Biochemist: The target is a DUF2591 domain-containing protein, and the starting binder is a nanobody, each numbered sequentially along the chain shown.
Target sequence: MTKIKTSELTGKALDWAVAVALGHEVKVRGWQDITDTLDPVEDAEMIAFHRERKTVRVSARQLPGSGMWPNPKYSTDWAQGGPIIEREEIGFFQKKDEGYCQAAKPGAEFVRRGPTPLIAAMRCFVASKLGDEVDVPEELL
Starting nanobody: QVQLQESGGGLVQPGGSLRLSCAASGSKVSKMYVGWYRQPPGKQREWVATINIGGDTDYADSVKGRFAISRDNAKNTVYLQMNDLKPEDTAVYYCNADYFLLESWGQGTQVTVSS

Computed backbone of the complex, before any changes:
Amino acid sequence: MTKIKTSELTGKALDWAVAVALGHEVKVRGWQDITDTLDPVEDAEMIAFHRERKTVRVSARQLPGSGMWPNPKYSTDWAQGGPIIEREEIGFFQKKDEGYCQAAKPGAEFVRRGPTPLIAAMRCFVASKLGDEVDVPEELL
Amino acid sequence: QVQLQESGGGLVQPGGSLRLSCAASGSKVSKMYVGWYRQPPGKQREWVATINIGGDTDYADSVKGRFAISRDNAKNTVYLQMNDLKPEDTAVYYCNADYFLLESWGQGTQVTVSS
Repeated sequence: MTKIKTSELTGKALDWAVAVALGHEVKVRGWQDITDTLDPVEDAEMIAFHRERKTVRVSARQLPGSGMWPNPKYSTDWAQGGPIIEREEIGFFQKKDEGYCQAAKPGAEFVRRGPTPLIAAMRCFVASKLGDEVDVPEELL
Repeated sequence: QVQLQESGGGLVQPGGSLRLSCAASGSKVSKMYVGWYRQPPGKQREWVATINIGGDTDYADSVKGRFAISRDNAKNTVYLQMNDLKPEDTAVYYCNADYFLLESWGQGTQVTVSS
């Protein structure tokens, strides 16, 4: 686990932090976690693909025991991030001439910036729930 | 890469039925964990049902007894039979597949339950 400023979270690390802030069960799944379930002859190409790329992904589930571990995409998928923005009353604006978006909760609280509205808003949400720094698995950085 | 295409959504009255389809390509559904999720208006996406590689099924409490997930390996398709539909079942329904860390989502199909 590595401590990262919420103002700097992006990609898988930001999506991890959002899932944690939502109270979801989270884990990292990697190519090493699937090696024993693959057939070394029939699945040789799949094994080589994952091993070469050191595949890792965020896995999160809302309900314990559901059997599914979807990969959260809150910071890049409006269908996932938009409901958070709406529920948390997060406002944002774009300053395209300055190359950033800014997001905040009512009263200009938890102000965060990012290259997109979703990234800015998800940083704002994470800051509001987890503070200015969060611990993230080093595999996600 | 596994690709998923949902179909079968629509407008239905309370108490009605729909069958959703999730057609897969790129690999066999018999080698995947396949699930249905739904996203009600303004809410987060929620898990509905799962069928595992071995064909075992599981359901969210809110749909158990009303919904049935099944698989047709010959058609490479997973189904969600939805019976006794209620207004709270209104959502975009998504198919999800996990094929050895390769995750795919369909584009979603709208289900609207209204008088």
Everything we say about structure or binding is a model's computed view of the interface; none of it was measured at the bench. Take the first candidate, Y33D in CDR1 with L101F in CDR3. Would this pair leave the binder binding the target any differently from the parent sequence?

Structural biologist: Yes, far more weakly, by prediction. In the parent sequence, the binder's L101 packs on the target's R29, G30, I34 and T55, and its backbone hydrogen-bonds to R57. Y33 makes only slight contact with G67 and M68. With both mutations, the model no longer places either residue reliably. F101 is bulkier than leucine and may not fit the same space, but the pair can't tell us which mutation does the harm. The parent sequence stays as it was.

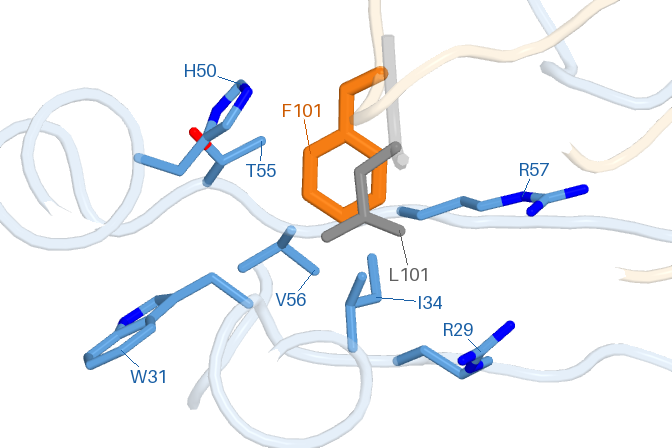
Close-up of L101F, with the old side chain in gray, the new one in orange and target residues R29, W31, I34, H50, T55, V56 and R57 in blue. Only one of the repeated predictions is pictured each time, with dashes for its possible hydrogen bonds; the description keeps to bonds found in a majority of the models.

Biochemist: Next is L102E, also in CDR3. L102 packs on the target's M46, F49 and H50. Does putting a charge there damage binding to the target?

Structural biologist: It doesn't; predicted binding improves. E102 still packs on M46 and gains a hydrogen bond to H50, while the contact with F49 goes. Nearby, the binder's Y99 now packs on L38 and D43 and hydrogen-bonds to D43. There are losses too: F100's backbone hydrogen bond to H50 and L101's packing on I34. A polar side chain probably suits this spot because H50 offers it a polar partner. L102E joins the parent sequence.

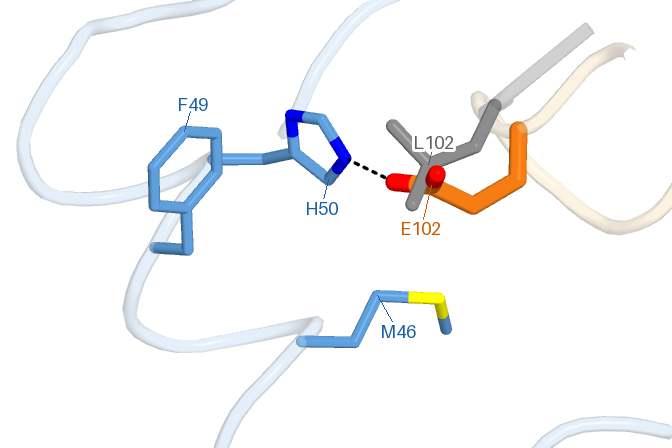
Close-up of L102E with target residues M46, F49 and H50.

Biochemist: Suppose G35R were introduced at the end of CDR1. G35 only grazes the target's M68. What would happen to binding?

Structural biologist: It would probably weaken by a large margin. R35 comes close to the target's R57, which carries the same positive charge, and the whole pose shifts. The binder's Y37 loses its packing on M68 and P70, and Q39 loses its hydrogen bond to the backbone of A79. Replacing the smallest residue with a long, charged one likely brings both crowding and repulsion. G35 stays in the parent sequence.

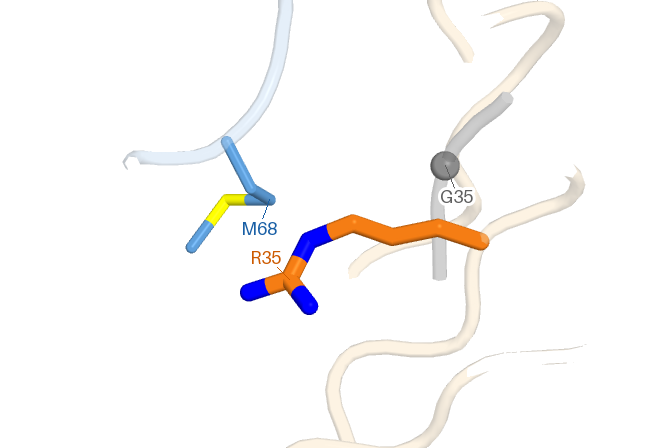
Close-up of G35R with target residue M68.

Biochemist: Now a CDR3 pair, Y99R with E103D. Would the binder bind any differently from the parent sequence?

Structural biologist: Yes, much more weakly, according to the model. Y99 starts with a hydrogen bond to the backbone of T37, another to D43, and packing on L38, D43 and M46. R99 keeps only a salt bridge with D43, and the binder's K31 loses its own salt bridge to that residue. E103 packs on R57, P70 and N71, forms a salt bridge with R57 and hydrogen-bonds to the backbone of N71. D103 keeps the P70 and N71 contacts but loses R57, perhaps because its side chain is shorter. E102 also loses M46 and H50, although L101 regains I34. The two mutations aren't separated here, and neither is kept.

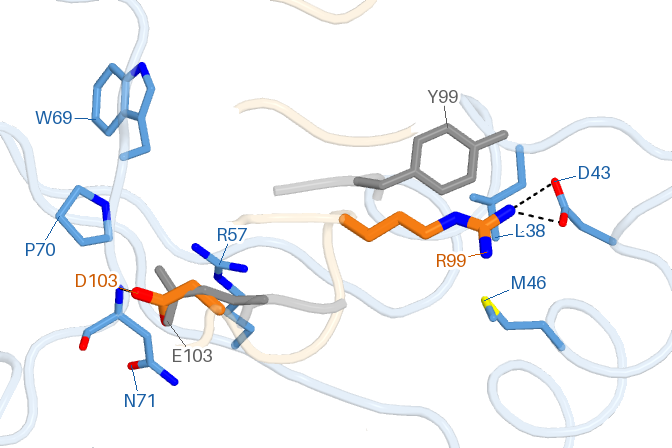
Close-up of E103D and Y99R with target residues L38, D43, M46, R57, W69, P70 and N71.

Biochemist: Then take Y99R by itself, with E103 left alone. Does it damage binding?

Structural biologist: It does; predicted binding again suffers badly. This time the model can't settle on a position for R99 at all. So Y99R is enough to cause a large predicted loss without any help from E103D. Arginine could attract D43, but it has no aromatic ring to replace tyrosine's packing on L38 and M46, which is a likely reason for the loss. Y99 remains in the parent sequence.

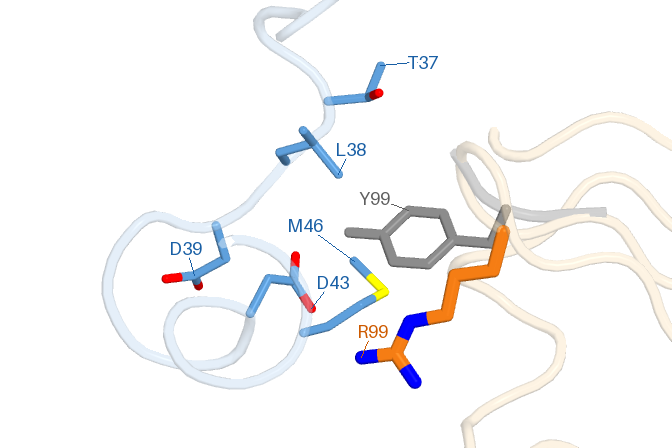
Close-up of Y99R, laid onto the parent's pose, with target residues T37, L38, D39, D43 and M46.

Biochemist: Suppose Y99I and L101Q were introduced together. One is greasy where tyrosine was, the other polar where leucine was. What would happen to binding?

Structural biologist: It would probably weaken, again by a lot. L101 now packs on the target's R29, G30, W31, H50, T55 and R57, so Q101 puts a polar side chain into a broad packing site. I99 can't make tyrosine's side-chain hydrogen bonds to D43 and the backbone of T37. Neither new residue is placed with confidence. Both changes look unfavorable on chemistry, but their shares of the loss are unknown. The parent sequence is unchanged.

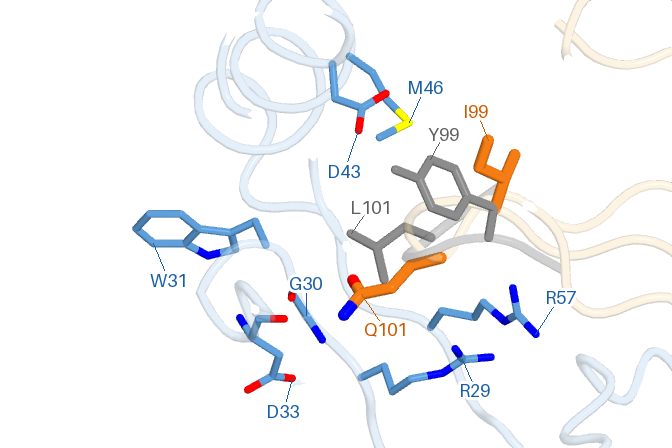
Close-up of L101Q and Y99I, laid onto the parent's pose, with target residues R29, G30, W31, D33, D43, M46 and R57.

Biochemist: Next come N96I and F100Y, both in CDR3. N96 packs on M68. F100 packs on W31, I34, L38, M46 and H50, and its backbone hydrogen-bonds to R29. Would this candidate bind any differently?

Structural biologist: Yes, more strongly, by prediction. I96 still packs on M68. Y100 keeps all of F100's contacts, adds packing on I47, and its side chain hydrogen-bonds to the backbone of W31. E103 loses its packing on R57. Tyrosine's added polar group plausibly helps while its ring goes on packing, but N96I came along with it, so the credit can't be assigned. Both mutations enter the parent sequence.

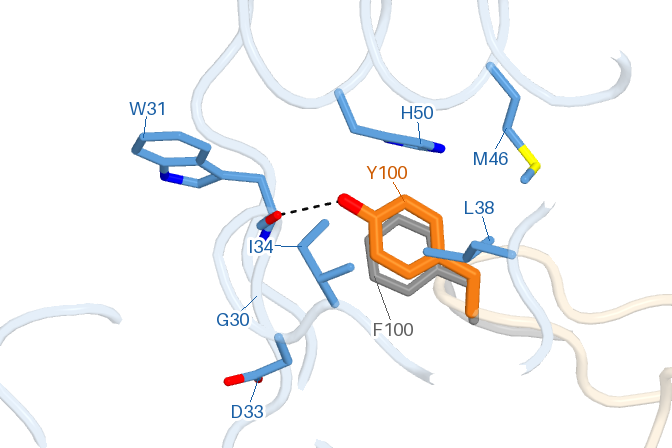
Close-up of F100Y with target residues G30, W31, D33, I34, L38, M46 and H50.

Biochemist: K31H in CDR1 with E102S in CDR3. Does this pair damage binding?

Structural biologist: It does; the predicted loss is large. K31 forms salt bridges with the target's E42 and D43, while E102 packs on M46 and hydrogen-bonds to H50. Neither H31 nor S102 gets a dependable position. Histidine is a less reliable positive charge than lysine, and serine is much smaller than glutamate, so either change could cost contacts. Which one matters more is open, and the parent sequence keeps K31 and E102.

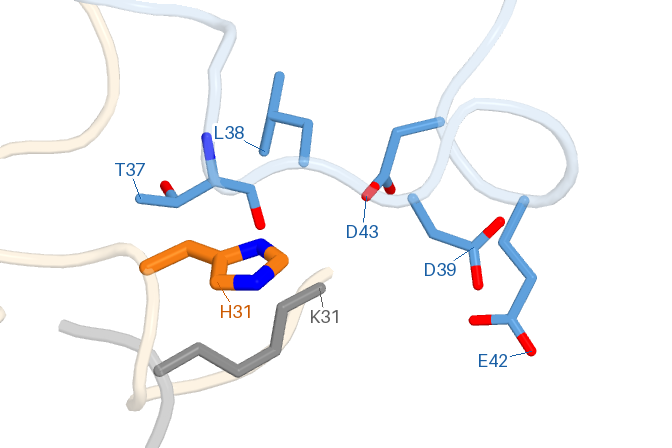
Close-up of K31H with target residues T37, L38, D39, E42 and D43.

Biochemist: Suppose I53S and D58E were introduced, both in CDR2. I53 packs on T37, and D58 lightly touches G65 and S66. What would happen to binding?

Structural biologist: It would likely improve. The contacts don't really explain why: S53 only brushes T37, and E58 only brushes G65. The one gain is elsewhere, where E103 packs on R57 again. The pair wasn't split, so neither mutation can be singled out. Both are carried into the parent sequence.

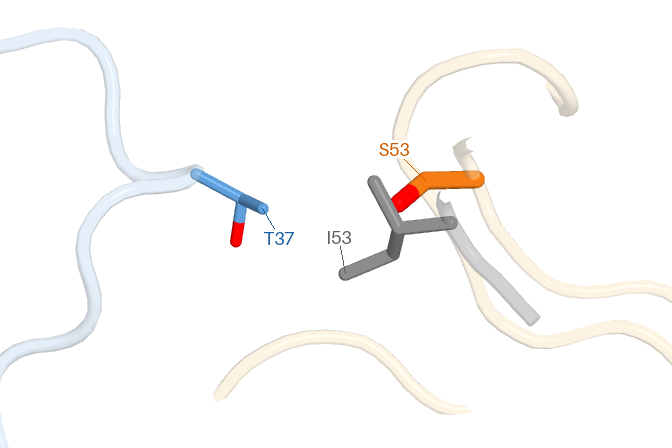
Close-up of I53S with target residue T37.

Biochemist: The next candidate, S53I with E102L, restores the starting residue at both positions. Would it bind any differently from the parent sequence?

Structural biologist: Yes, far more weakly, the model predicts. L102 still packs on M46 but can't keep the hydrogen bond to H50. I53 has no steady contact with the target. Y99 loses its packing on T37 and its hydrogen bond to that residue's backbone, and Y100 loses its hydrogen bond to the backbone of W31. Losing the polar group at 102 is a plausible part of the cause, in line with the gain from L102E alone, but S53I may contribute. The parent sequence stands.

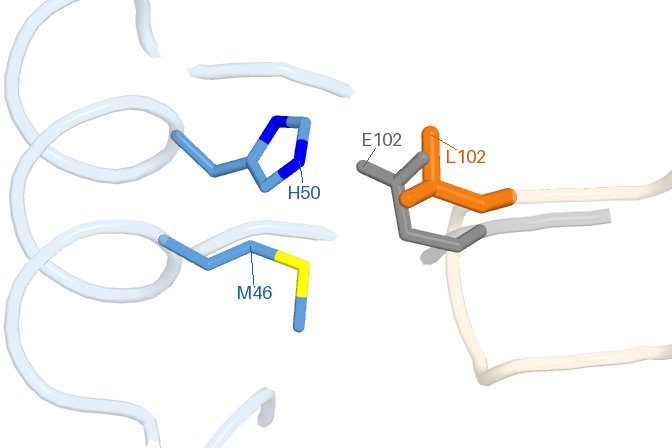
Close-up of E102L with target residues M46 and H50.

Biochemist: Y33R in CDR1 with D98N in CDR3. D98 forms salt bridges with the target's R29 and R57, and Y33 packs on G67. Does the pair damage binding?

Structural biologist: It doesn't; predicted binding is about the same. N98 has no charge, so the salt bridges go, leaving light contact with R57 and M68. R33 packs on G67 and M68 and hydrogen-bonds to the backbone of G67. W47 loses its packing on L63. The new contacts at 33 may offset the loss at 98, though the pair can't prove it. With no clear gain, neither mutation is adopted.

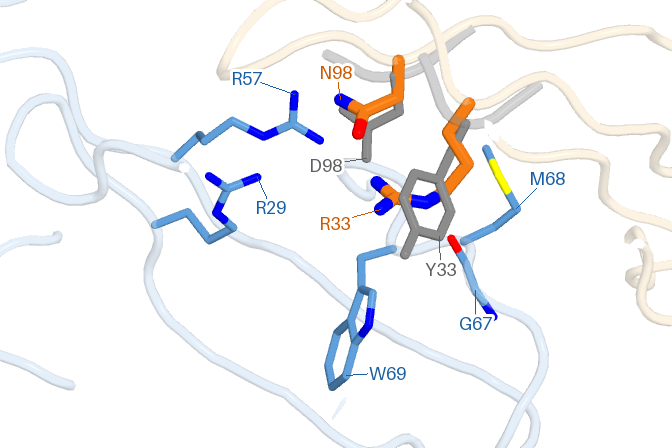
Close-up of D98N and Y33R with target residues R29, R57, G67, M68 and W69.

Biochemist: Suppose Y100A were introduced, cutting that CDR3 side chain down to almost nothing. What would happen to binding?

Structural biologist: It would probably weaken, plainly though not as drastically as in some other candidates. A100 packs only on I34 and L38. Gone are the contacts with W31, M46, I47 and H50, along with both hydrogen bonds, to R29 and to the backbone of W31. Y99 loses T37 and W47 loses a backbone hydrogen bond to Q62, while L101 gains I34. Alanine is likely too small to fill the site. Y100 stays.

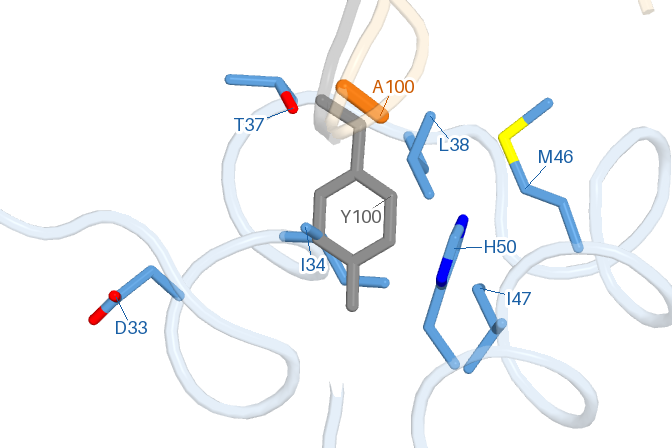
Close-up of Y100A with target residues D33, I34, T37, L38, M46, I47 and H50.

Biochemist: E103Y, alone, at the end of CDR3. Would it leave the binder binding any differently?

Structural biologist: Yes, far more weakly, by prediction. E103 has its salt bridge with R57, its packing on R57, P70 and N71, and its hydrogen bond to the backbone of N71. Y103 isn't placed with confidence. Tyrosine is bulkier and has no negative charge to pair with R57, which probably explains the loss. The parent sequence keeps E103.

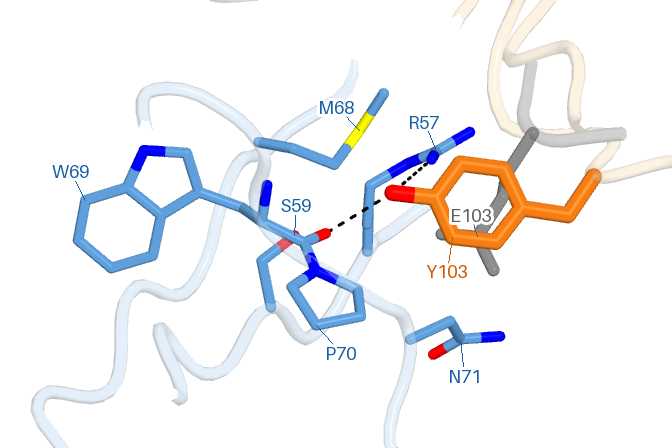
Close-up of E103Y with target residues R57, S59, M68, W69, P70 and N71.

Biochemist: K31D in CDR1 with L101K in CDR3. Does this pair damage binding?

Structural biologist: It does; predicted binding suffers heavily. D31 would put a negative charge where K31 was paired with the target's acidic E42 and D43. K101 would put a positive one where L101 packs beside R29 and R57. Neither is placed reliably. Like-charge repulsion is a reasonable suspicion at both sites, but their effects aren't separated. The parent sequence is unchanged.

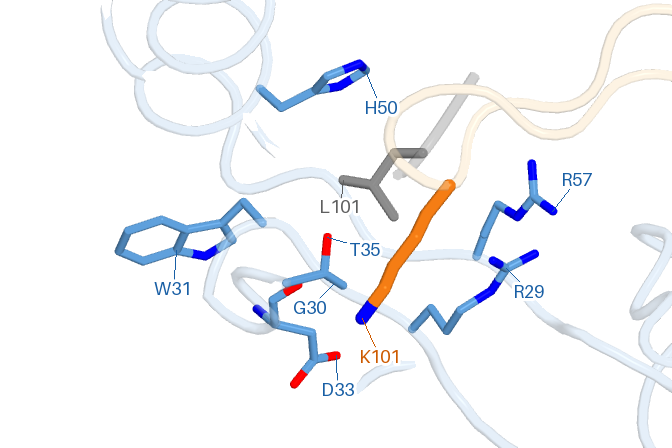
Close-up of L101K, laid onto the parent's pose, with target residues R29, G30, W31, D33, T35, H50 and R57.

Biochemist: Suppose Y99N and L101V were introduced. Valine is at least still greasy. What would happen to binding?

Structural biologist: It would probably weaken, and by a large margin. N99 has no ring to pack on T37, L38 and M46 as Y99 does. V101 is smaller than leucine, so it may fill the site less well. The model is sure of neither position. How much of the loss belongs to valine can't be read from this pair, and both mutations are dropped.

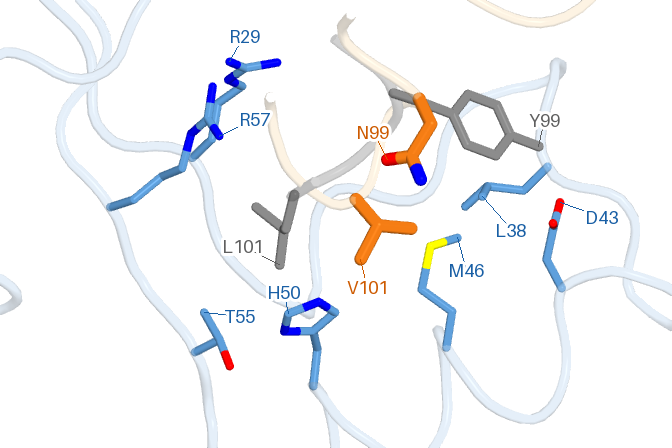
Close-up of L101V and Y99N, laid onto the parent's pose, with target residues R29, L38, D43, M46, H50, T55 and R57.

Biochemist: Y33R with L101F. Would this candidate bind any differently from the parent sequence?

Structural biologist: Yes, far more weakly, in the model's view. Neither R33 nor F101 has a dependable position, and L101's broad packing can't be counted on. Y33R was tolerated alongside D98N, so suspicion falls on L101F, whose ring may be too large for the site. That is still an inference, since L101F was never tried alone. The parent sequence remains as it was.

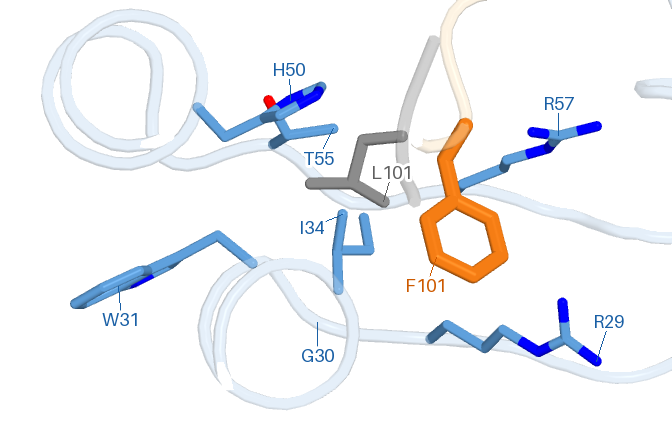
Close-up of L101F with target residues R29, G30, W31, I34, H50, T55 and R57.

Biochemist: Which sequence is best overall, then?

Structural biologist: The parent sequence as it stands, carrying L102E, N96I, F100Y, I53S and D58E. It's predicted to bind far better than the starting nanobody.
Best design: QVQLQESGGGLVQPGGSLRLSCAASGSKVSKMYVGWYRQPPGKQREWVATINSGGDTEYADSVKGRFAISRDNAKNTVYLQMNDLKPEDTAVYYCIADYYLEESWGQGTQVTVSS

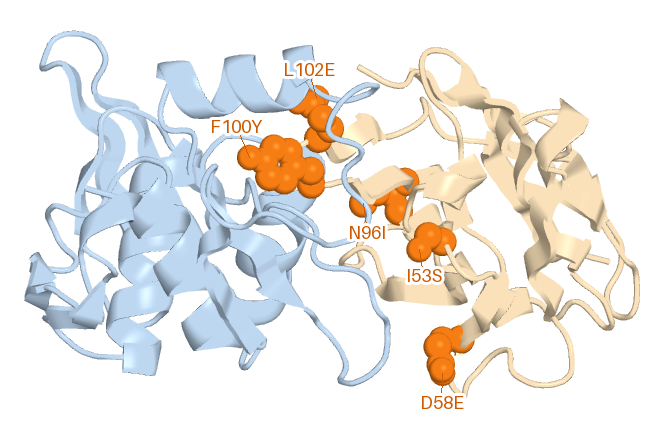
The whole final complex, with the target in pale blue, the binder in pale orange and the side chains that differ from the start as orange spheres.

Biochemist: What does this target want from a binder?

Structural biologist: The predictions favor a CDR3 that mixes packing with well-placed polar groups. Position 99 wants tyrosine, which packs on L38 and M46 and hydrogen-bonds to D43; arginine fails there even alone, and isoleucine and asparagine fail in pairs. Position 100 wants a large aromatic, and tyrosine may beat phenylalanine. Position 101 seems to want leucine itself: phenylalanine, glutamine, lysine and valine all appear in much weaker candidates, though always with a second mutation.

Position 102 favors glutamate, beside H50. Position 103 also favors glutamate, facing R57; tyrosine is harmful there, and shortening to aspartate is doubtful.

In CDR1, a positive charge at 31 suits the acidic E42 and D43, though its replacements were only tested in pairs. Keep 35 small, and avoid a positive charge there near R57. Position 33 looks more flexible. D98's salt bridges seem replaceable, at least when Y33R comes too. The benefits of I96, S53 and E58 are still tied to their pairings, so treat those as promising choices, not rules.